# Nanobody variants against an SseB N-terminal domain-containing protein

A loop tryptophan, the bulkiest residue of the site, marked one side of the surface that this nanobody was modelled against. The target was an SseB protein N-terminal domain-containing protein. All structures and binding effects described here were computed, and none was measured in a laboratory.

Target sequence: MAAKKAKSAKSAKKKPAPEDFRSEALAQALEKQDVAAVALALRHGTTVVPLVKPGARDNPLDSGEVWTYRDPNSGDLALLLFSDARNKPDNLPPGVGIYTADWLRAFLGTHPITTVFLDIAGPHPMQASPEEILKALEA

Starting nanobody sequence: QLQLVESGGGLVQAGGSLRLSCTASGSTFRMGWFRQGPGKEREFVAHILVILGSTYYADSVKGRFTISRDNAKNTLYLQMNSLKSEDTAVYYCAAYERTSLPPKLVWGKGTRVTVSS

Residues are numbered sequentially along each chain, without an antibody numbering scheme. In the starting model, the binder's CDR1 lay against the target loop from Ile120 to Pro125. CDR2 reached the patch around target Trp67 and Tyr69, and CDR3 lay by the strand carrying target Met126 and Gln127. Each variant was made from and compared with the reference, meaning the best design up to that point.

## Tyr96Arg

Against the reference, the Tyr96Arg variant lost heavily on predicted affinity. Binder Tyr96, in CDR3, had rested against target Pro125, and with arginine the nanobody could not be placed with confidence. Aromatic rings stack well on proline, and the starting interface may have been too fragile to trade that contact for a flexible, charged side chain. The reference was unchanged.

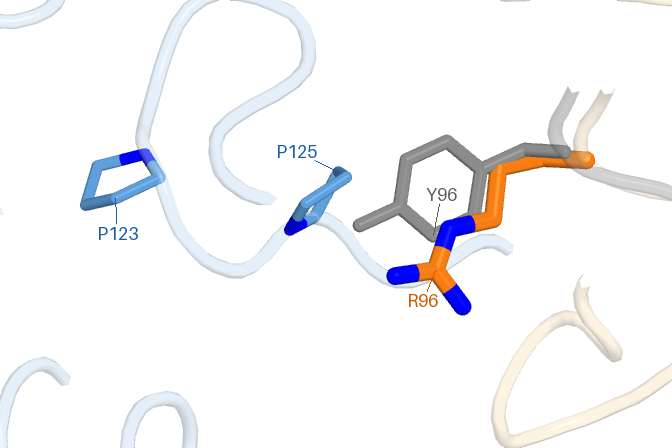
Tyr96Arg beside target Pro123 and Pro125, with the old side chain in gray, the new one in orange and target residues in blue. These views use one predicted model apiece and draw its polar contacts as dashes; a bond that most other predictions lack is treated as absent in the text.

## Leu52His+Tyr96Phe

Leu52His+Tyr96Phe versus the reference on predicted binding: a large advantage to the reference. Binder Leu52, in CDR2, had nestled among target Trp67, Tyr69, Leu80, Pro89 and Leu92, with its backbone hydrogen-bonded to target Asn91. The variant gave no reliable complex and was dropped. A polar histidine plausibly suited that hydrophobic patch poorly, but its effect could not be separated from the loss of the hydroxyl at binder position 96.

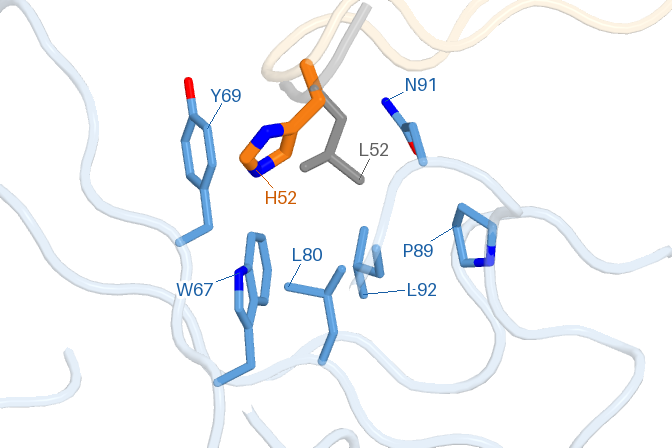
Leu52His, overlaid on the earlier design's pose, with target Trp67, Tyr69, Leu80, Pro89, Asn91 and Leu92.

## Phe29Ile+Leu52Phe

With Phe29Ile+Leu52Phe, predicted binding went down sharply. Binder Phe29, in CDR1, had lain against target Phe117, Ile120, Pro125 and Gln127, while binder Leu52 occupied the Trp67 patch. Both replacements were hydrophobic, which suggested a problem of shape: isoleucine branches close to the backbone, and phenylalanine needs more room than leucine. The variant's placement was too uncertain to show new contacts, and neither mutation could be blamed alone. Both were discarded.

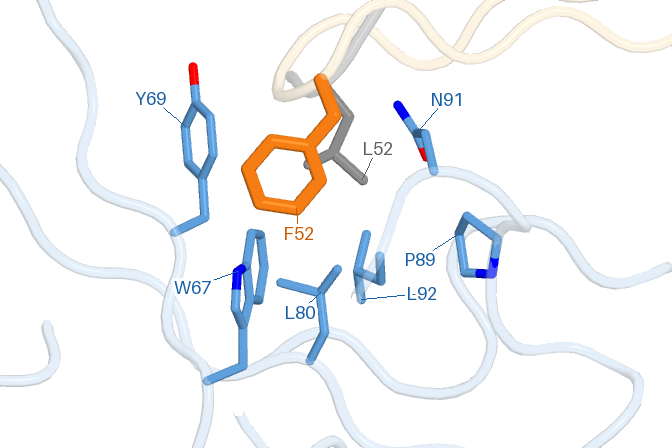
Leu52Phe, superposed on the earlier design's pose, with target Trp67, Tyr69, Leu80, Pro89, Asn91 and Leu92.

## Leu52Arg+Arg98Ser

When the binder took on Leu52Arg+Arg98Ser, its predicted engagement with the target was severely impaired. Binder Arg98 had hydrogen-bonded to target Thr115 and, through its backbone, to target Gln127, against which it also lay. No dependable arrangement emerged for the variant. Serine may have been too short to reach Thr115, the new charge at binder position 52 may have been costly in a hydrophobic patch, or both. The reference stood.

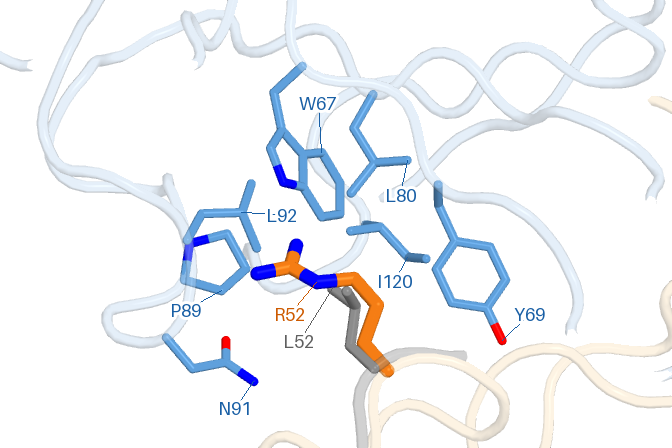
Leu52Arg, laid onto the earlier design's pose, with target residues including Trp67, Tyr69, Pro89 and Ile120.

## Arg30Lys

Making Arg30Lys was predicted to compromise binding badly. Binder Arg30, in CDR1, had hydrogen-bonded to the backbone of target Ile120, Ala121 and Gly122 and leaned on Pro125. With lysine, the model could not settle on a binding position. Arginine's flat guanidinium can reach several backbone carbonyls at once, and since lysine kept the charge, that geometry was probably what mattered. Arginine stayed.

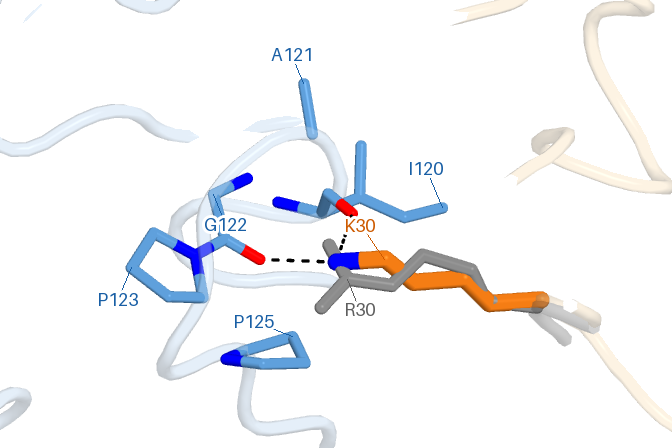
Arg30Lys beside target Ile120, Ala121, Gly122, Pro123 and Pro125.

## Tyr56Phe

Against the reference, the Tyr56Phe variant roughly tied on predicted affinity. Binder Tyr56, at the end of CDR2, touched target Ala121, and phenylalanine did the same. The hydroxyl therefore seemed to add little beside alanine's methyl group. The tie left the reference in place.

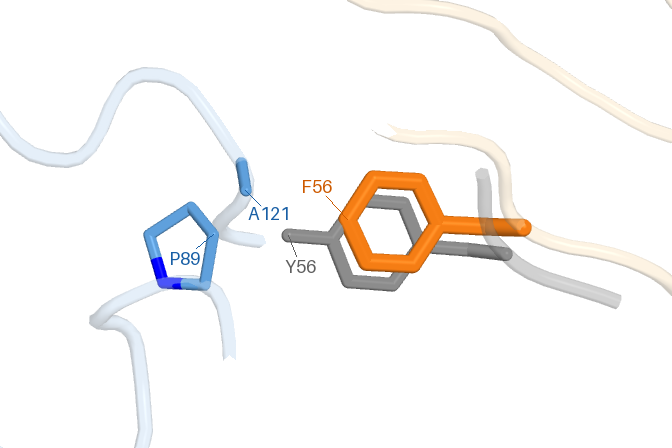
Tyr56Phe beside target Pro89 and Ala121.

## Tyr56Gln

Tyr56Gln versus the reference on predicted binding: the reference led by a wide margin and was kept. The ring that had covered target Ala121 gave way to a flexible polar amide, and the complex could no longer be modelled reliably. Taken with the phenylalanine result, this suggested that the position preferred a largely nonpolar side chain.

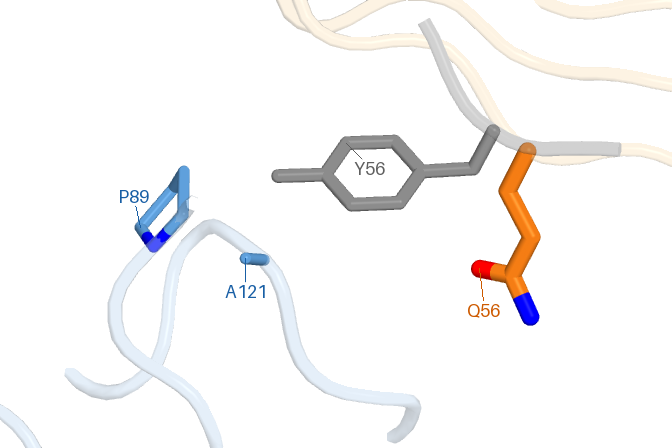
Tyr56Gln beside target Pro89 and Ala121.

## Leu101Gly

With Leu101Gly, predicted binding went up. Binder Leu101, in CDR3, had rested on target Val35 and Met126, whereas glycine formed a backbone-to-backbone hydrogen bond with target Gln127. Binder Pro102 took over the contacts with Val35 and Met126, and binder Ser100 gained a hydrogen bond to target Glu132. In exchange, binder Phe29 lost touch with target Gln127, and binder Pro103 with target Met126.

Glycine's small size and backbone freedom probably let the loop settle against the target strand, while a neighbour covered the vacated hydrophobic surface. This variant became the reference.

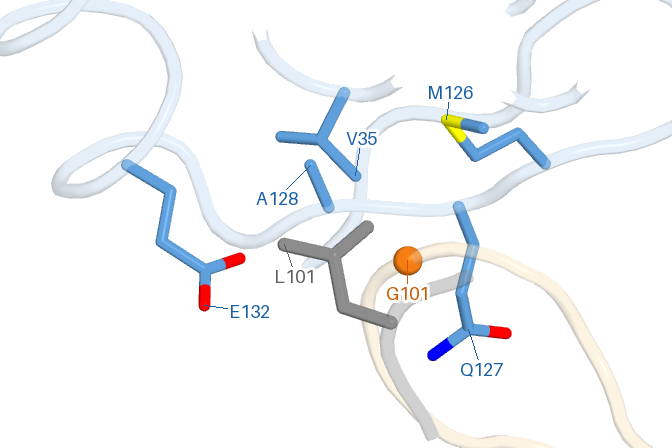
Leu101Gly with target Val35, Met126, Gln127, Ala128 and Glu132.

## Pro103Ser

Once the binder took on Pro103Ser, its predicted engagement was enhanced. In the reference, binder Pro103 lay against target Pro125. Serine instead hydrogen-bonded to the backbone of Pro125, and its own backbone bonded to target Gln33, although binder Pro102 lost contact with target Gln33 and Met126. Proline has neither a backbone NH nor a hydroxyl, so the gain plausibly came from offering polar groups to nearby partners. The mutation was carried forward with Leu101Gly.

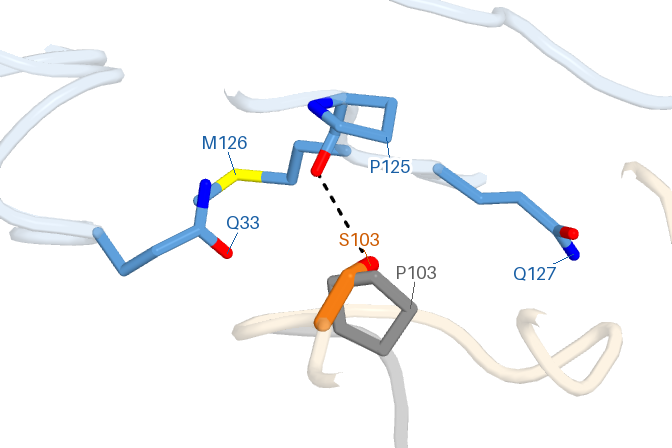
Pro103Ser with target Gln33, Pro125, Met126 and Gln127.

## Tyr56Leu

Making Tyr56Leu left predicted binding essentially untouched. Unlike tyrosine, leucine held no lasting contact with target Ala121 or any other target residue, and binder Leu52 slipped off target Pro89. The Ala121 contact thus appeared dispensable in this reference. Leucine may have fared better than glutamine because it is nonpolar, or because the altered CDR3 made the interface more forgiving. Tyrosine was retained.

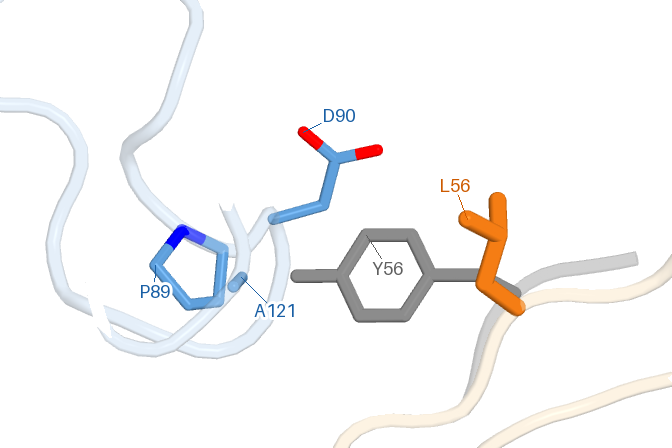
Tyr56Leu with target Pro89, Asp90 and Ala121.

## Tyr96Arg on the Leu101Gly+Pro103Ser background

Against this reference, the Tyr96Arg variant about tied on predicted affinity. Arginine kept tyrosine's contact with target Pro125 and added a hydrogen bond to the backbone of target Pro123, but it brought no clear gain and was not adopted. The same mutation had been very damaging in the starting design. The new CDR3 hydrogen bonds may have held the loop well enough to accommodate either side chain.

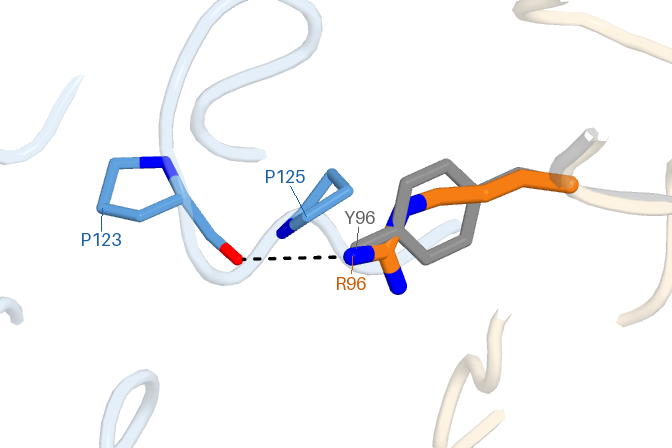
Tyr96Arg beside target Pro123 and Pro125.

## Ser54Thr+Glu97Pro

Ser54Thr+Glu97Pro versus the reference on predicted binding: the advantage went to the variant. In CDR2, binder Thr54 kept serine's hydrogen bond to target Asn91 and, with its extra methyl group, also fitted against target Pro89 and Asn91. Binder position 97 had no persistent contact with the target as either residue, though proline may have stiffened CDR3. Neither mutation was tested alone, so the credit went to the pair, and both entered the reference.

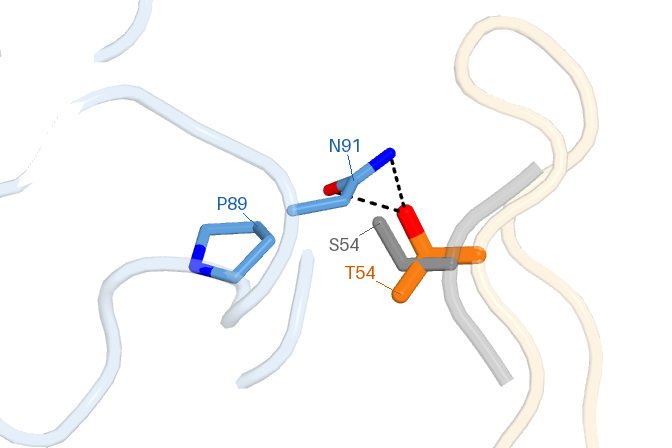
Ser54Thr beside target Pro89 and Asn91.

## Leu49Trp+Thr99Leu

With Leu49Trp+Thr99Leu, predicted binding fell steeply. Binder Leu49, in CDR2, had touched target Pro89, Ile120 and Ala121, and tryptophan kept only Pro89 and Ala121. Binder Arg30 also lost its packing against target Pro125, as did binder Thr54 against target Asn91.

In CDR3, where binder Thr99 had only grazed target Gln127, the backbones of Leu99 and Pro97 now hydrogen-bonded to it. Binder Phe29 regained Gln127, and the bond from binder Ser100 to target Glu132, which had lapsed, returned. The bulky indole may have disturbed the centre of the interface by more than these gains repaid, but the mutations were not separated. Neither was kept.

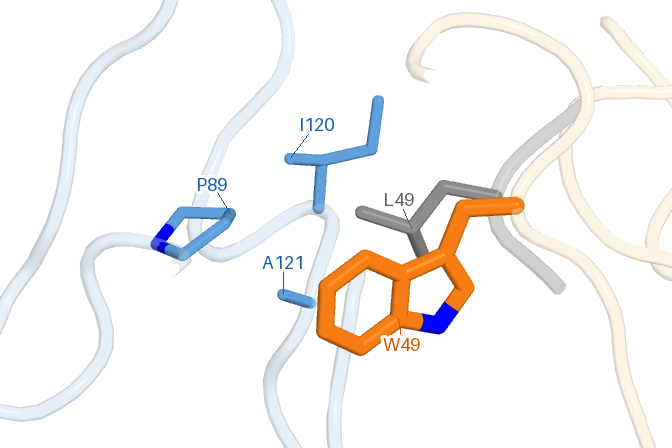
Leu49Trp with target Pro89, Ile120 and Ala121.

## Ser103Gln

When the binder took on Ser103Gln, its predicted engagement was more or less preserved. Glutamine kept the backbone hydrogen bond to target Gln33 but lacked serine's bond to the target Pro125 backbone, while binder Ser100 picked up a bond to target Glu132. Either those changes offset each other, or the backbone was the more useful part of position 103. Serine remained in the reference.

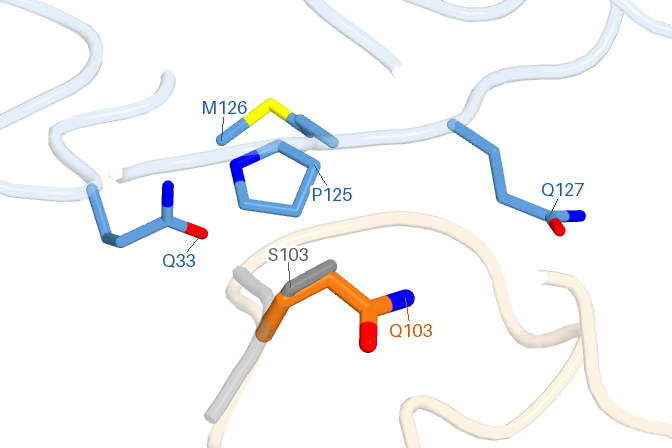
Ser103Gln with target Gln33, Pro125, Met126 and Gln127.

## Thr99Tyr

Making Thr99Tyr was predicted to leave binding much as it was. Like threonine, tyrosine at binder position 99 only brushed target Gln127, so the larger ring apparently found little surface to cover. Binder Ser100 gained a hydrogen bond to the backbone of target Ser129 without evident benefit, and the reference did not change.

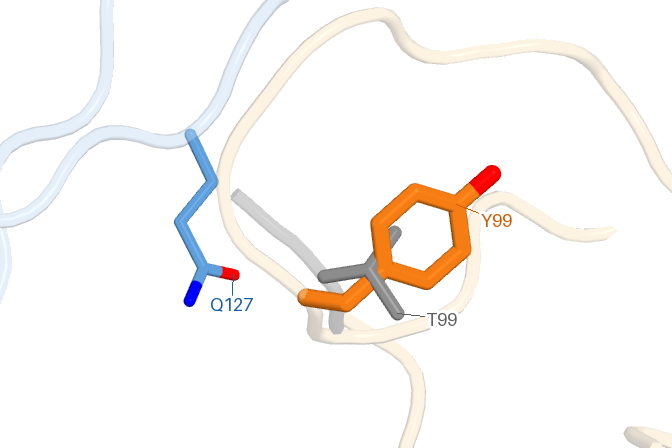
Thr99Tyr beside target Gln127.

## Phe29Leu

Against the reference, the Phe29Leu variant lost by a large margin on predicted affinity and was set aside. Leucine touched the same target residues as phenylalanine, namely Phe117, Ile120 and Pro125, so its immediate partners did not explain the loss. Elsewhere, binder Tyr96 gained a hydrogen bond to the target Pro123 backbone, while the bonds from binder Arg98 to target Thr115 and from binder Ser103 to the target Pro125 backbone disappeared. The flat ring may have filled the space more fully and helped position CDR3.

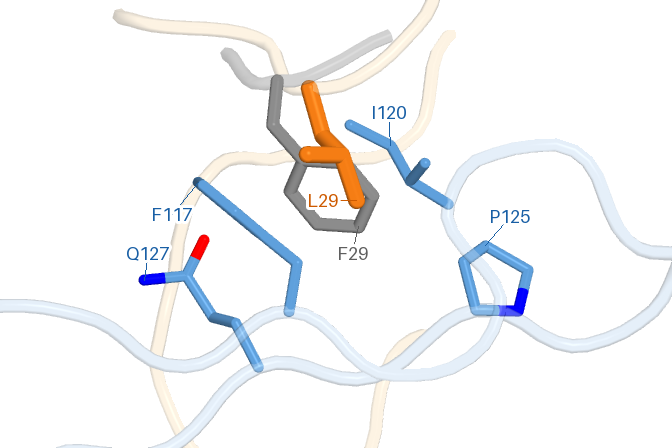
Phe29Leu with target Phe117, Ile120, Pro125 and Gln127.

## Ser54Thr+Glu97Pro+Leu101Gly+Pro103Ser

The best design overall carried Ser54Thr+Glu97Pro+Leu101Gly+Pro103Ser. Its predicted binding was far better than that of the starting nanobody, and its interface was modelled with confidence.

Final nanobody sequence: QLQLVESGGGLVQAGGSLRLSCTASGSTFRMGWFRQGPGKEREFVAHILVILGTTYYADSVKGRFTISRDNAKNTLYLQMNSLKSEDTAVYYCAAYPRTSGPSKLVWGKGTRVTVSS

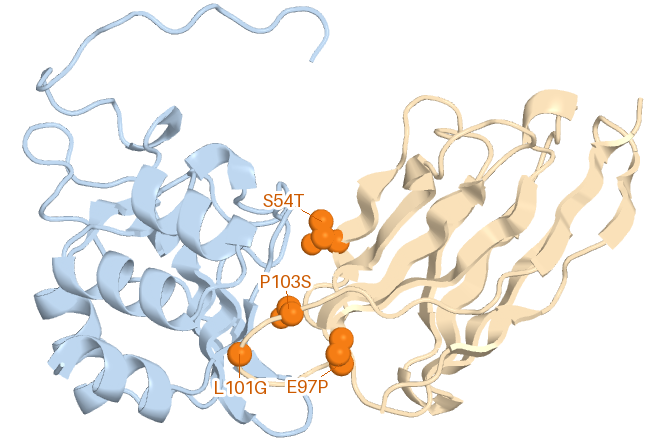
The whole final complex, with the target in pale blue, the binder in pale orange and the side chains that differ from the start as orange spheres.

## What the predictions favored for this target

At the centre of the site, the predictions favored binder Phe29 against target Phe117, Ile120 and Pro125, and binder Arg30 on the target backbone from Ile120 to Gly122. Even conservative replacements, leucine and lysine respectively, were very costly.

In CDR2, the favored design kept medium-sized aliphatic residues: binder Leu49 and the unvaried Ile51 around target Ile120, and binder Leu52 on target Trp67, Tyr69 and Pro89. Binder Thr54 offered both a hydrogen bond and packing at target Asn91, and was favored together with Pro97. Binder position 56 accepted tyrosine, phenylalanine or, in a later background, leucine.

In CDR3, the predictions favored a backbone able to form hydrogen bonds, with glycine at binder position 101 facing target Gln127, and serine or glutamine at 103 facing target Gln33. Binder Arg98 bonded to target Thr115 and Gln127, though its contribution was never isolated. Tyrosine was the safer choice at binder position 96, since arginine was tolerated only after CDR3 had changed.

Beyond replacing binder Phe29 or Arg30, the choices to avoid were glutamine at 56 and a return to Leu101 or Pro103. Tryptophan at 49 and histidine, phenylalanine or arginine at 52 also looked unfavorable, with less certainty because each came with a second mutation.